User: The target is the YolD-like protein from Paenibacillus pini.

Target sequence: MQNKDSRVKPIIDEQQWQLVEEALGSSFRERVRVTLIIFDPFEDKQLSGVVTTVNTHLKEIKLSYDDDFSWIKFSDILSAYT

Starting antibody Fv: VH: QVQLVQSGAEVKKPGSSVKVSCKASGYTKGFNEMHWVRQAPGQGLEWMGWILINFELTQYNEKFKGRVTITADKSTSTAYMELSSLRSEDTAVYYCARYVDDSLYWGQGTTVTVSS VL: DIQMTQSPSSLSASVGDRVTITCKASQNIDSYLAWYQQKPGKAPKSLISSASTLQSGVPSRFSGSGSGTDFTLTISSLQPEDFATYFCQQSYSDTYTFGQGTKVEIK

Folding the sequences together gives this model.
């Protein structure tokens, strides 16, 4: 079994980035749930919520849940779908 | 590389409107953030606003007091800037610019001349 | 609005001179500061991002420093192609602003 204690962020091609941006934009515009696969040095994470805020200074989106939220760096998003 | 191609030069009369287009080709990882900046002859750079094309989210320089409208067509990767109630002091080169890698990468500019 | 003030507004220099241009922000902008070069009739060209990061293809004689409110662009040995107008620009807030520009002229 391969060691997963420290992983390098995979390279995402242009077409995949276009899909991620469109999914985030659709969630923001239409207030629909989006599912994100997020890079982590140990194991990718999956989160689902609505994009409610975009911070262009910090290049983050706010993913909101029922009674909580997470700030997600755009650069950490590997895939997204609605 | 991202390439920005703007519409051609325009000559306008005072009181009219102008709509400049900016088509992006190529793609980079990050927000699709498009800015508009103008430069009057012999003057500095004046930021007008930005749009996040895929979010249809805009921010404007309040100096223009609702005279500027920035829009986009996501299907063609084209941003538009419309400036209304034109005055002679609006004579300038209008640039679109993509914000990538913490700086702006500029289109070729569109000269707008407002004269009677 | 965050005001960006450049000094000097213009300067005259000879080829080989060390040129220093400063940019002062009206409030803390961390390192969200870029420098641009513009030649007559051309669009601005990015030189430095994030206060000190040299952009691809930009000669190493260009350097940037500073953080907070005070920033410096340095050209270590001025070349003939460096006579241009230089602008700083902040991206700390979502309402961007430019310095008024510094024109570097031949002496």
């Amino acid at each position: 079994m391969q060691n997963k204690d420290s992983r390098v962020k995979p390279i995402i091609d242009e077409q995949q980035w276009q899909l991620v941006e469109e999914a985030l934009g659709s969630s923001f515009r239409e207030r629909v749930r989006v599912t994100l696969i997020i890079f982590d040095p140990f194991e990718d994470k999956q989160l689902s919520g609505v994009v409610t805020t975009v911070n262009t200074h910090l290049k983050e989106i706010k993913l909101s849940y029922d009674d909580d939220f997470s700030w997600i760096k755009f650069s950490d998003i590997l895939s997204a779908y609605t | 590389q991202v390439q920005l191609v703007q519409s051609g030069a325009e000559v306008k009369k005072p009181g009219s409107s102008v709509k400049v287009s900016c088509k992006a080709s190529g793609y980079t990882k990050g927000f699709n953030e498009m800015h508009w900046v103008r430069q009057a002859p012999g003057q500095g750079l004046e930021w007008m606003g930005w749009i996040l094309i895929n979010f249809e989210l805009t921010q404007y320089n309040e100096k223009f007091k609702g005279r500027v409208t920035i829009t986009a067509d996501k299907s063609t990767s084209t941003a538009y800037m419309e400036l209304s109630s034109l005055r002679s002091e609006d004579t300038a080169v209008y640039y679109c610019a993509r914000y990538v890698d913490d700086s702006l990468y500029w289109g070729q500019g569109t000269t707008v001349t407002v004269s009677s | 609005d965050i005001q960006m003030t450049q000094s000097p507004s213009s300067l005259s220099a000879s080829v080989g001179d060390r040129v220093t241009i400063t940019c002062k922000a009206s409030q803390n902008i961390d390192s969200y500061l870029a420098w641009y070069q513009q030649k007559p009739g051309k669009a601005p060209k990015s030189l430095i991002s994030s206060a000190s990061t040299l952009q691809s293809g930009v000669p190493s004689r260009f350097s940037g420093s500073g953080s907070g409110t005070d920033f410096t662009l340095t050209i270590s040995s001025l070349q003939p192609e460096d006579f241009a107008t230089y602008f700083c620009q902040q991206s700390y807030s979502d309402t961007y602003t430019f310095g008024q520009g510094t024109k570097v002229e031949i002496k």

All structures and binding effects here are computational predictions, with no experimental measurement behind them.

Numbering each chain sequentially, does changing heavy-chain Phe31 to Leu and Asn54 to Tyr strengthen the antibody's hold on the target?

Expert: Yes, predicted binding strengthens, and this variant becomes the incumbent. In CDR-H1, Phe31 lies against target Val54, Lys59, Ile61 and Phe74; the smaller Leu keeps Phe74 and picks up Glu21. In CDR-H2, Tyr54 trades Asn's hydrogen bond to target Glu21 for one to Gln18, rests against Glu21 and Glu22, and retains the backbone bond to Arg29.

Heavy-chain Gly30 and Asn32 also gain backbone hydrogen bonds to target Trp17 and Glu21, respectively, and heavy-chain Leu57 meets target Phe28. The loops seem to fit the target's helix better, though neither substitution can be credited alone.

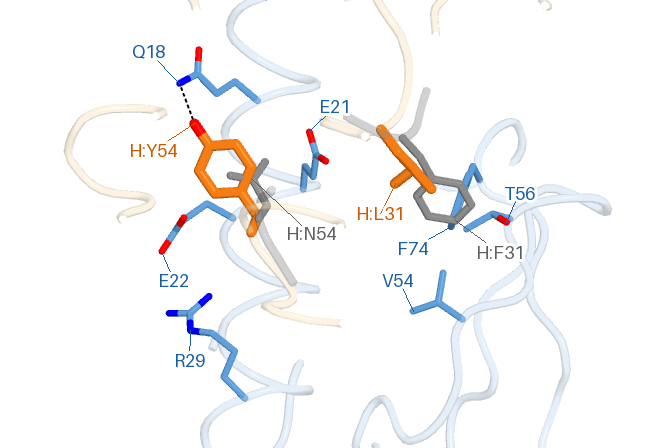
Heavy-chain Phe31 to Leu and Asn54 to Tyr near target Gln18, Glu21, Glu22 and Phe74, with old side chains gray, new ones orange and target residues blue. In every panel, a dashed line is a polar contact in that particular model; only those that persist from model to model count as bonds in the text.

User: How would you rate light-chain Tyr32 to Phe for affinity: positive, negative or null?

Expert: Null, most likely, so the incumbent stays. Either ring at this CDR-L1 position sits against target His57, suggesting that the hydroxyl adds little. Heavy-chain Tyr27 loses contact with target Trp17 at no evident cost.

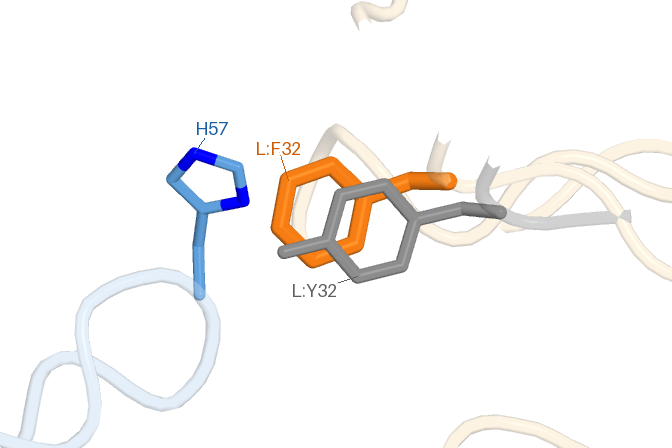
Light-chain Tyr32 to Phe beside target His57.

User: Does light-chain Tyr92 to Phe give stronger binding than the incumbent?

Expert: No, predicted binding about matches the incumbent, which keeps Tyr. This CDR-L3 residue stops packing against target His57 but holds its backbone hydrogen bond there, a bond that needs no side-chain hydroxyl.

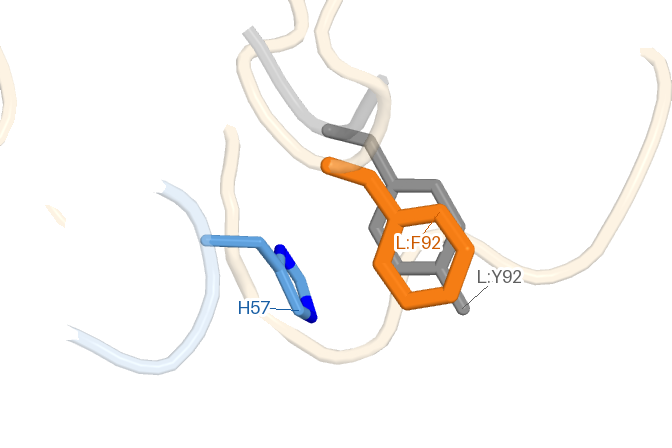
Light-chain Tyr92 to Phe next to target His57.

User: Would you expect heavy-chain Leu31 to His to destabilise the complex?

Expert: Yes, the complex is likely destabilised, and Leu stays. Leu fits against target Glu21 and Phe74, whereas His only grazes Trp17 and Glu21. Heavy-chain Tyr27 also loses target Trp17. A flat, polar imidazole is probably a poor replacement for a branched hydrocarbon beside the Phe74 ring.

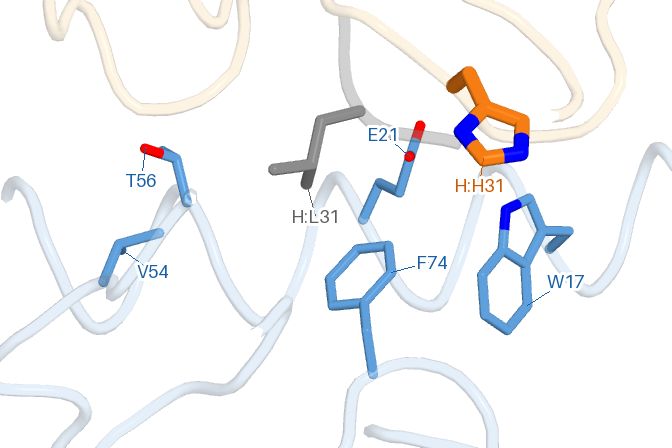
Heavy-chain Leu31 to His, with target Trp17, Glu21 and Phe74.

User: Does pairing heavy-chain Thr28 to Val with Tyr54 to His tighten the hold on the target?

Expert: No, binding is predicted to weaken, and neither substitution is kept. Thr28 in CDR-H1 only brushes target Glu14, and Val makes no lasting contact. His54 keeps the packing on target Glu21 and the backbone bond to Arg29, but hydrogen-bonds to Glu22 instead of Gln18. Its shorter reach may be the problem, although the Val could contribute too.

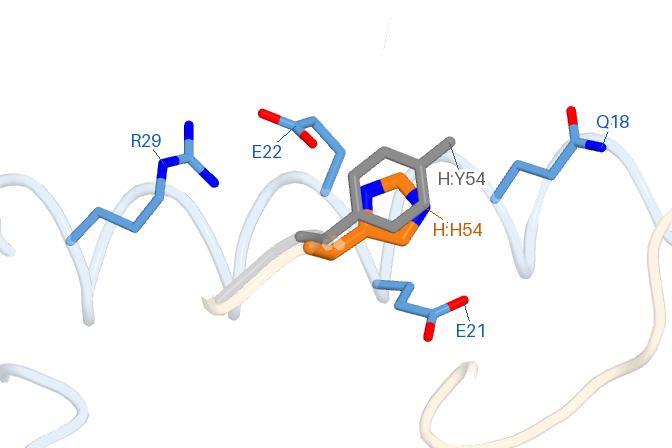
Heavy-chain Tyr54 to His among target Gln18, Glu21, Glu22 and Arg29.

User: Is heavy-chain Lys29 to Met together with light-chain Ser91 to Tyr positive, negative or null for affinity?

Expert: Most likely null, leaving the incumbent in place. Lys29 in CDR-H1 skims target Ile11, Ile12 and Trp17, while the nonpolar Met settles against Ile12, Glu14 and Trp17. In CDR-L3, Tyr91 has as little contact with target His57 as Ser does. The added packing brings the pair no predicted benefit, and the contacts do not say why.

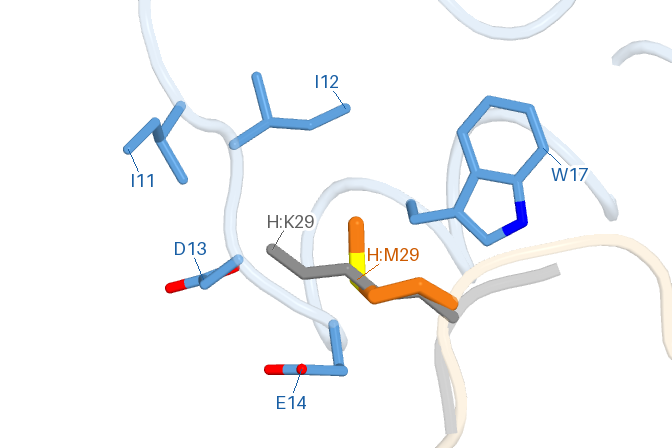
Heavy-chain Lys29 to Met near target Ile11, Ile12, Glu14 and Trp17.

User: Does heavy-chain Tyr54 to Gln bind more strongly than the incumbent?

Expert: No, predicted binding weakens sharply, so Tyr remains. Gln still lies against target Glu21 but gives up Gln18, Glu22 and the backbone bond to Arg29. The antibody shifts on the target: heavy-chain Phe55 gains contact with target Phe74, and heavy-chain Asn32 loses its backbone bond to Glu21.

This lone substitution shows that position 54 matters. Gln can form hydrogen bonds, but it lacks the broad, rigid ring that may brace the loop against the helix.

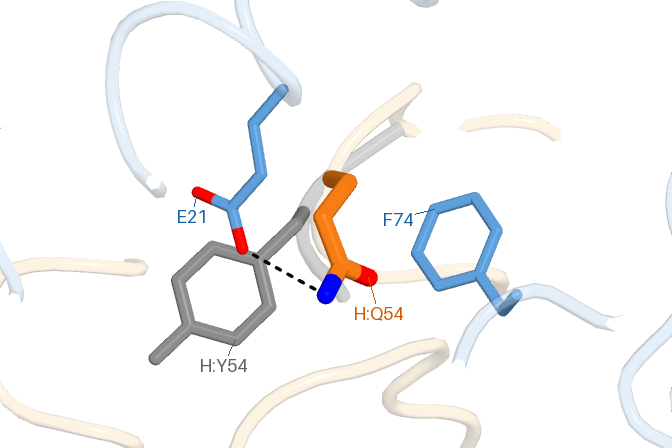
Heavy-chain Tyr54 to Gln near target Glu21 and Phe74, with the old binder laid onto the new pose.

User: Would heavy-chain Leu57 to Lys destabilise the complex?

Expert: No, stability likely stays about the same, and the incumbent is unchanged. Leu57 in CDR-H2 touches target Phe28. Lys keeps that contact, presumably through its hydrocarbon stem, and both packs against target Val54 and hydrogen-bonds to its backbone. Heavy-chain Tyr27 loses target Trp17. The cost of drawing a charged group out of water may offset the new bond.

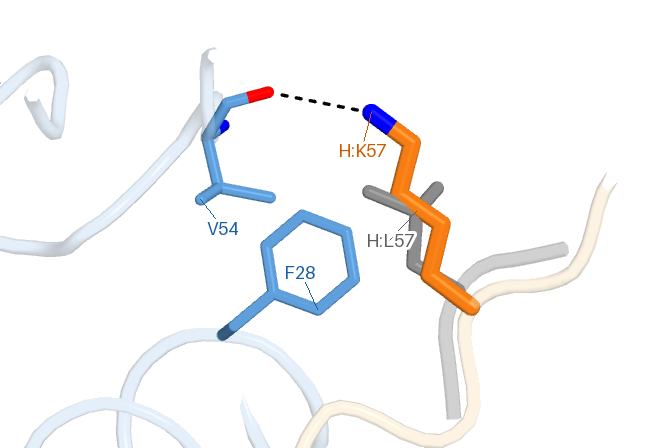
Heavy-chain Leu57 to Lys beside target Phe28 and Val54.

User: Does heavy-chain Leu57 to Met strengthen the hold?

Expert: No, predicted binding stays roughly where it is, and Leu is retained. Met adds target Val54 to the existing Phe28 contact, this time without a charge. With Leu, Lys and Met faring alike, the position seems tolerant, and reaching Val54 from here appears to be worth little.

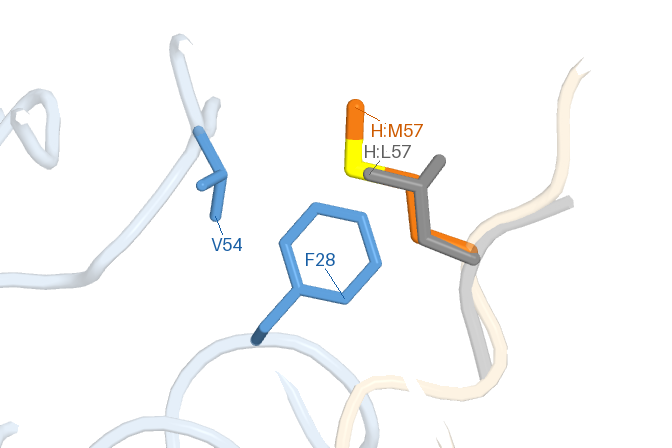
Heavy-chain Leu57 to Met against target Phe28 and Val54.

User: How does heavy-chain Phe55 to Arg rate for affinity?

Expert: Strongly negative, most likely, so Phe stays. This CDR-H2 ring occupies a nonpolar patch formed by target Leu24, Gly25, Phe28 and Val54. With Arg, the prediction finds no reliable arrangement for the complex, so its contacts cannot be described. Losing the ring and bringing a charge to that patch could both be costly.

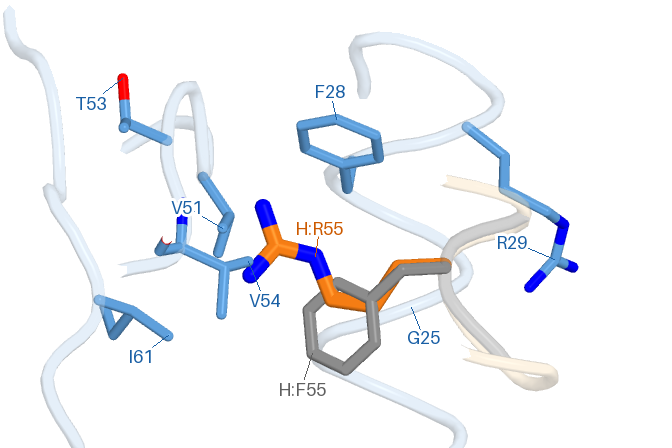
Heavy-chain Phe55 to Arg near target Gly25, Phe28, Arg29 and Val54, with the variant laid onto the earlier design's pose.

User: Do heavy-chain Leu31 to Lys and light-chain Tyr92 to Asp together improve on the incumbent's binding?

Expert: No, predicted binding is much weaker, and both are dropped. Lys31 loses Leu's packing on target Glu21 and Phe74 and finds no stable partner, despite its charge being opposite to Glu21's. Heavy-chain Tyr27 loses target Trp17. Light-chain Asp92 preserves both the packing and the backbone bond at target His57. Position 31 is the likelier cause, in line with the His result, but the two effects are not separated.

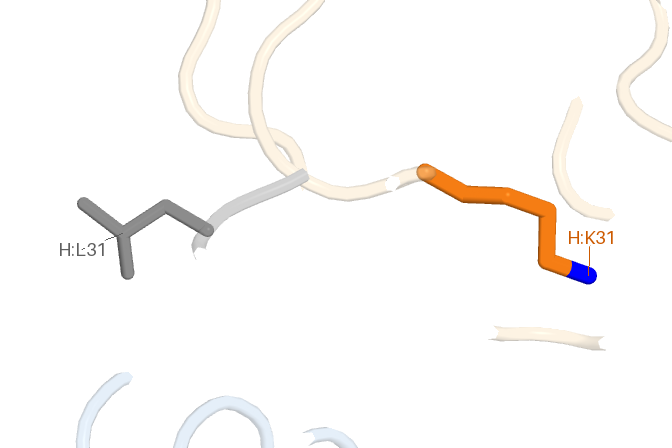
Heavy-chain Leu31 to Lys, with the old binder laid onto the new pose and no target residue close enough to draw.

User: Would you expect heavy-chain Leu52 to His plus Tyr54 to Phe to destabilise the complex?

Expert: Yes, it is likely destabilised severely, and the incumbent stands. Leu52 in CDR-H2 rests on target Val54 and Thr56, and Tyr54 hydrogen-bonds to target Gln18. The variant has no dependable predicted binding mode. His brings polarity to a largely nonpolar contact, and Phe lacks Tyr's hydroxyl, so either or both could be responsible.

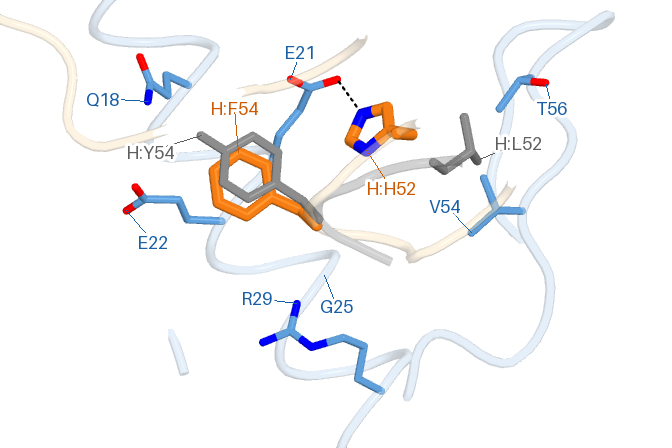
Heavy-chain Leu52 to His and Tyr54 to Phe, with target Gln18, Glu21, Glu22, Val54 and Thr56.

User: Does heavy-chain Phe55 to Leu make the antibody hold on more tightly?

Expert: No, predicted binding becomes far weaker, and Phe is kept. Phe's contacts with target Leu24, Gly25, Phe28 and Val54 give way to a complex that cannot be placed with confidence. Leu is nonpolar yet suffers as Arg does, so hydrophobicity alone seems insufficient. The patch probably needs the size and flatness of a ring, which can lie close over a glycine.

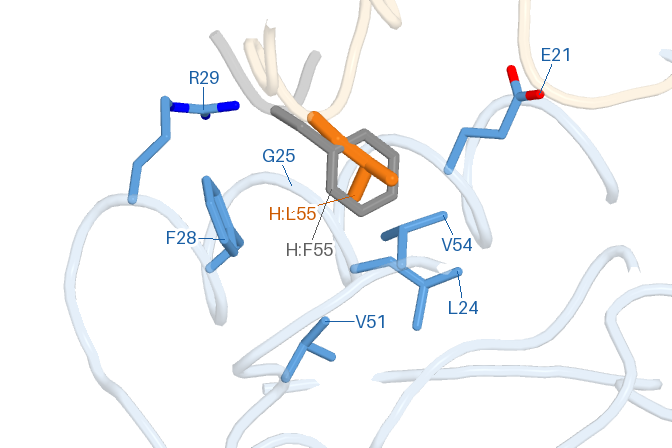
Heavy-chain Phe55 to Leu among target Leu24, Gly25, Phe28 and Val54.

User: Would you call heavy-chain Asn32 to Ser positive, negative or null for affinity?

Expert: Positive, most likely, and this variant becomes the incumbent. Asn32 in CDR-H1 bonds to target Glu21 only through the backbone. Ser retains that bond and adds one from its side chain. The short hydroxyl appears better placed than the longer amide to meet the glutamate.

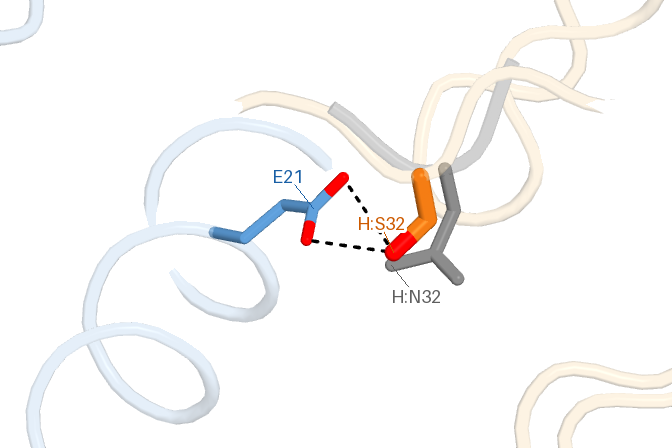
Heavy-chain Asn32 to Ser beside target Glu21.

User: With Ser32 in place, does changing heavy-chain Leu31 to Phe and Tyr54 to Asn give stronger binding than the incumbent?

Expert: No, predicted binding falls steeply, so Leu and Tyr stay. Both substitutions restore starting residues. Phe31 keeps target Phe74 but exchanges Glu21 for Val54. Asn54 still contacts target Glu21 and makes the backbone bond to Arg29, but loses Gln18 and Glu22. The Leu and Tyr pair therefore seems important even with Ser32 present, though each one's share remains unknown.

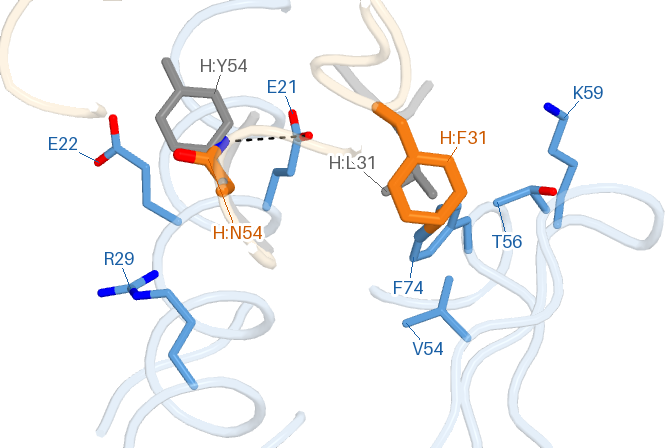
Heavy-chain Leu31 to Phe and Tyr54 to Asn, with target Glu21, Glu22, Arg29, Val54 and Phe74.

User: Would heavy-chain Gly30 to Ser destabilise the complex?

Expert: No, stability is likely about unchanged, and the incumbent keeps Gly. Both residues bond to target Trp17 through the CDR-H1 backbone. There seems to be room for a small side chain, but Ser gains no contact.

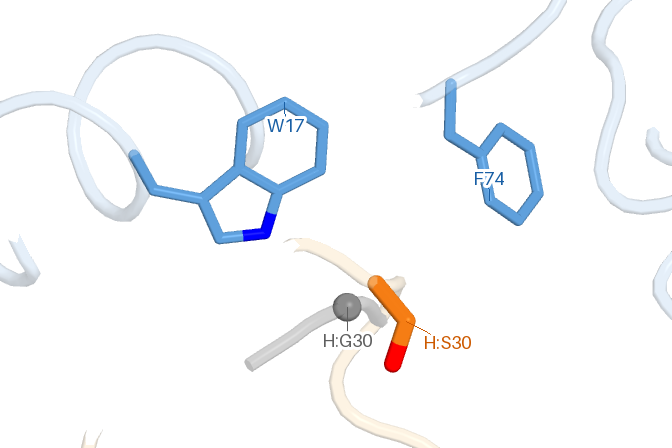
Heavy-chain Gly30 to Ser near target Trp17 and Phe74.

User: Which design is best overall?

Expert: It is the one carrying heavy-chain Phe31 to Leu, Asn32 to Ser and Asn54 to Tyr. It is predicted to bind far better than the starting antibody, and its interface is modelled with confidence.

Final sequence: VH: QVQLVQSGAEVKKPGSSVKVSCKASGYTKGLSEMHWVRQAPGQGLEWMGWILIYFELTQYNEKFKGRVTITADKSTSTAYMELSSLRSEDTAVYYCARYVDDSLYWGQGTTVTVSS VL: DIQMTQSPSSLSASVGDRVTITCKASQNIDSYLAWYQQKPGKAPKSLISSASTLQSGVPSRFSGSGSGTDFTLTISSLQPEDFATYFCQQSYSDTYTFGQGTKVEIK

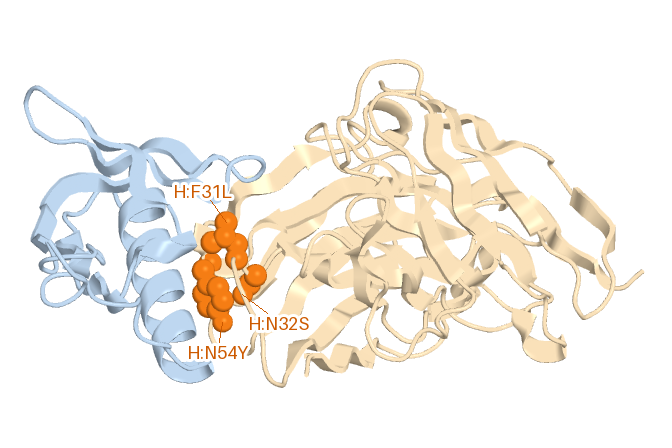
The whole final complex, with the target pale blue, the binder pale orange and side chains that differ from the start as orange spheres.

User: What does this target want from a binder?

Expert: The predictions favor an interface carried by CDR-H1 and CDR-H2. Heavy-chain position 55 calls for an aromatic Phe over target Leu24, Gly25, Phe28 and Val54. At heavy-chain 54 they favor Tyr, lying along target Glu21 and Glu22 and hydrogen-bonding to Gln18. Heavy-chain 31 suits a nonpolar Leu against target Glu21 and Phe74, and heavy-chain 32 a small Ser bonding to Glu21.

Heavy-chain Leu52 is worth keeping, although it is never changed alone. The salt bridge from heavy-chain Asp102 to target Lys59 appears in both the starting and final designs, but its value is untested. Heavy-chain 30 and 57, and light-chain 32 and 92 around target His57, accept the single substitutions tried with no predicted gain.

The predictions argue against replacing the heavy-chain rings at 54 and 55 with smaller or flexible side chains, and against polar or charged residues at heavy-chain 31. Extra contacts do not guarantee a gain, and the modelled improvements here come with a better fit around target Glu21.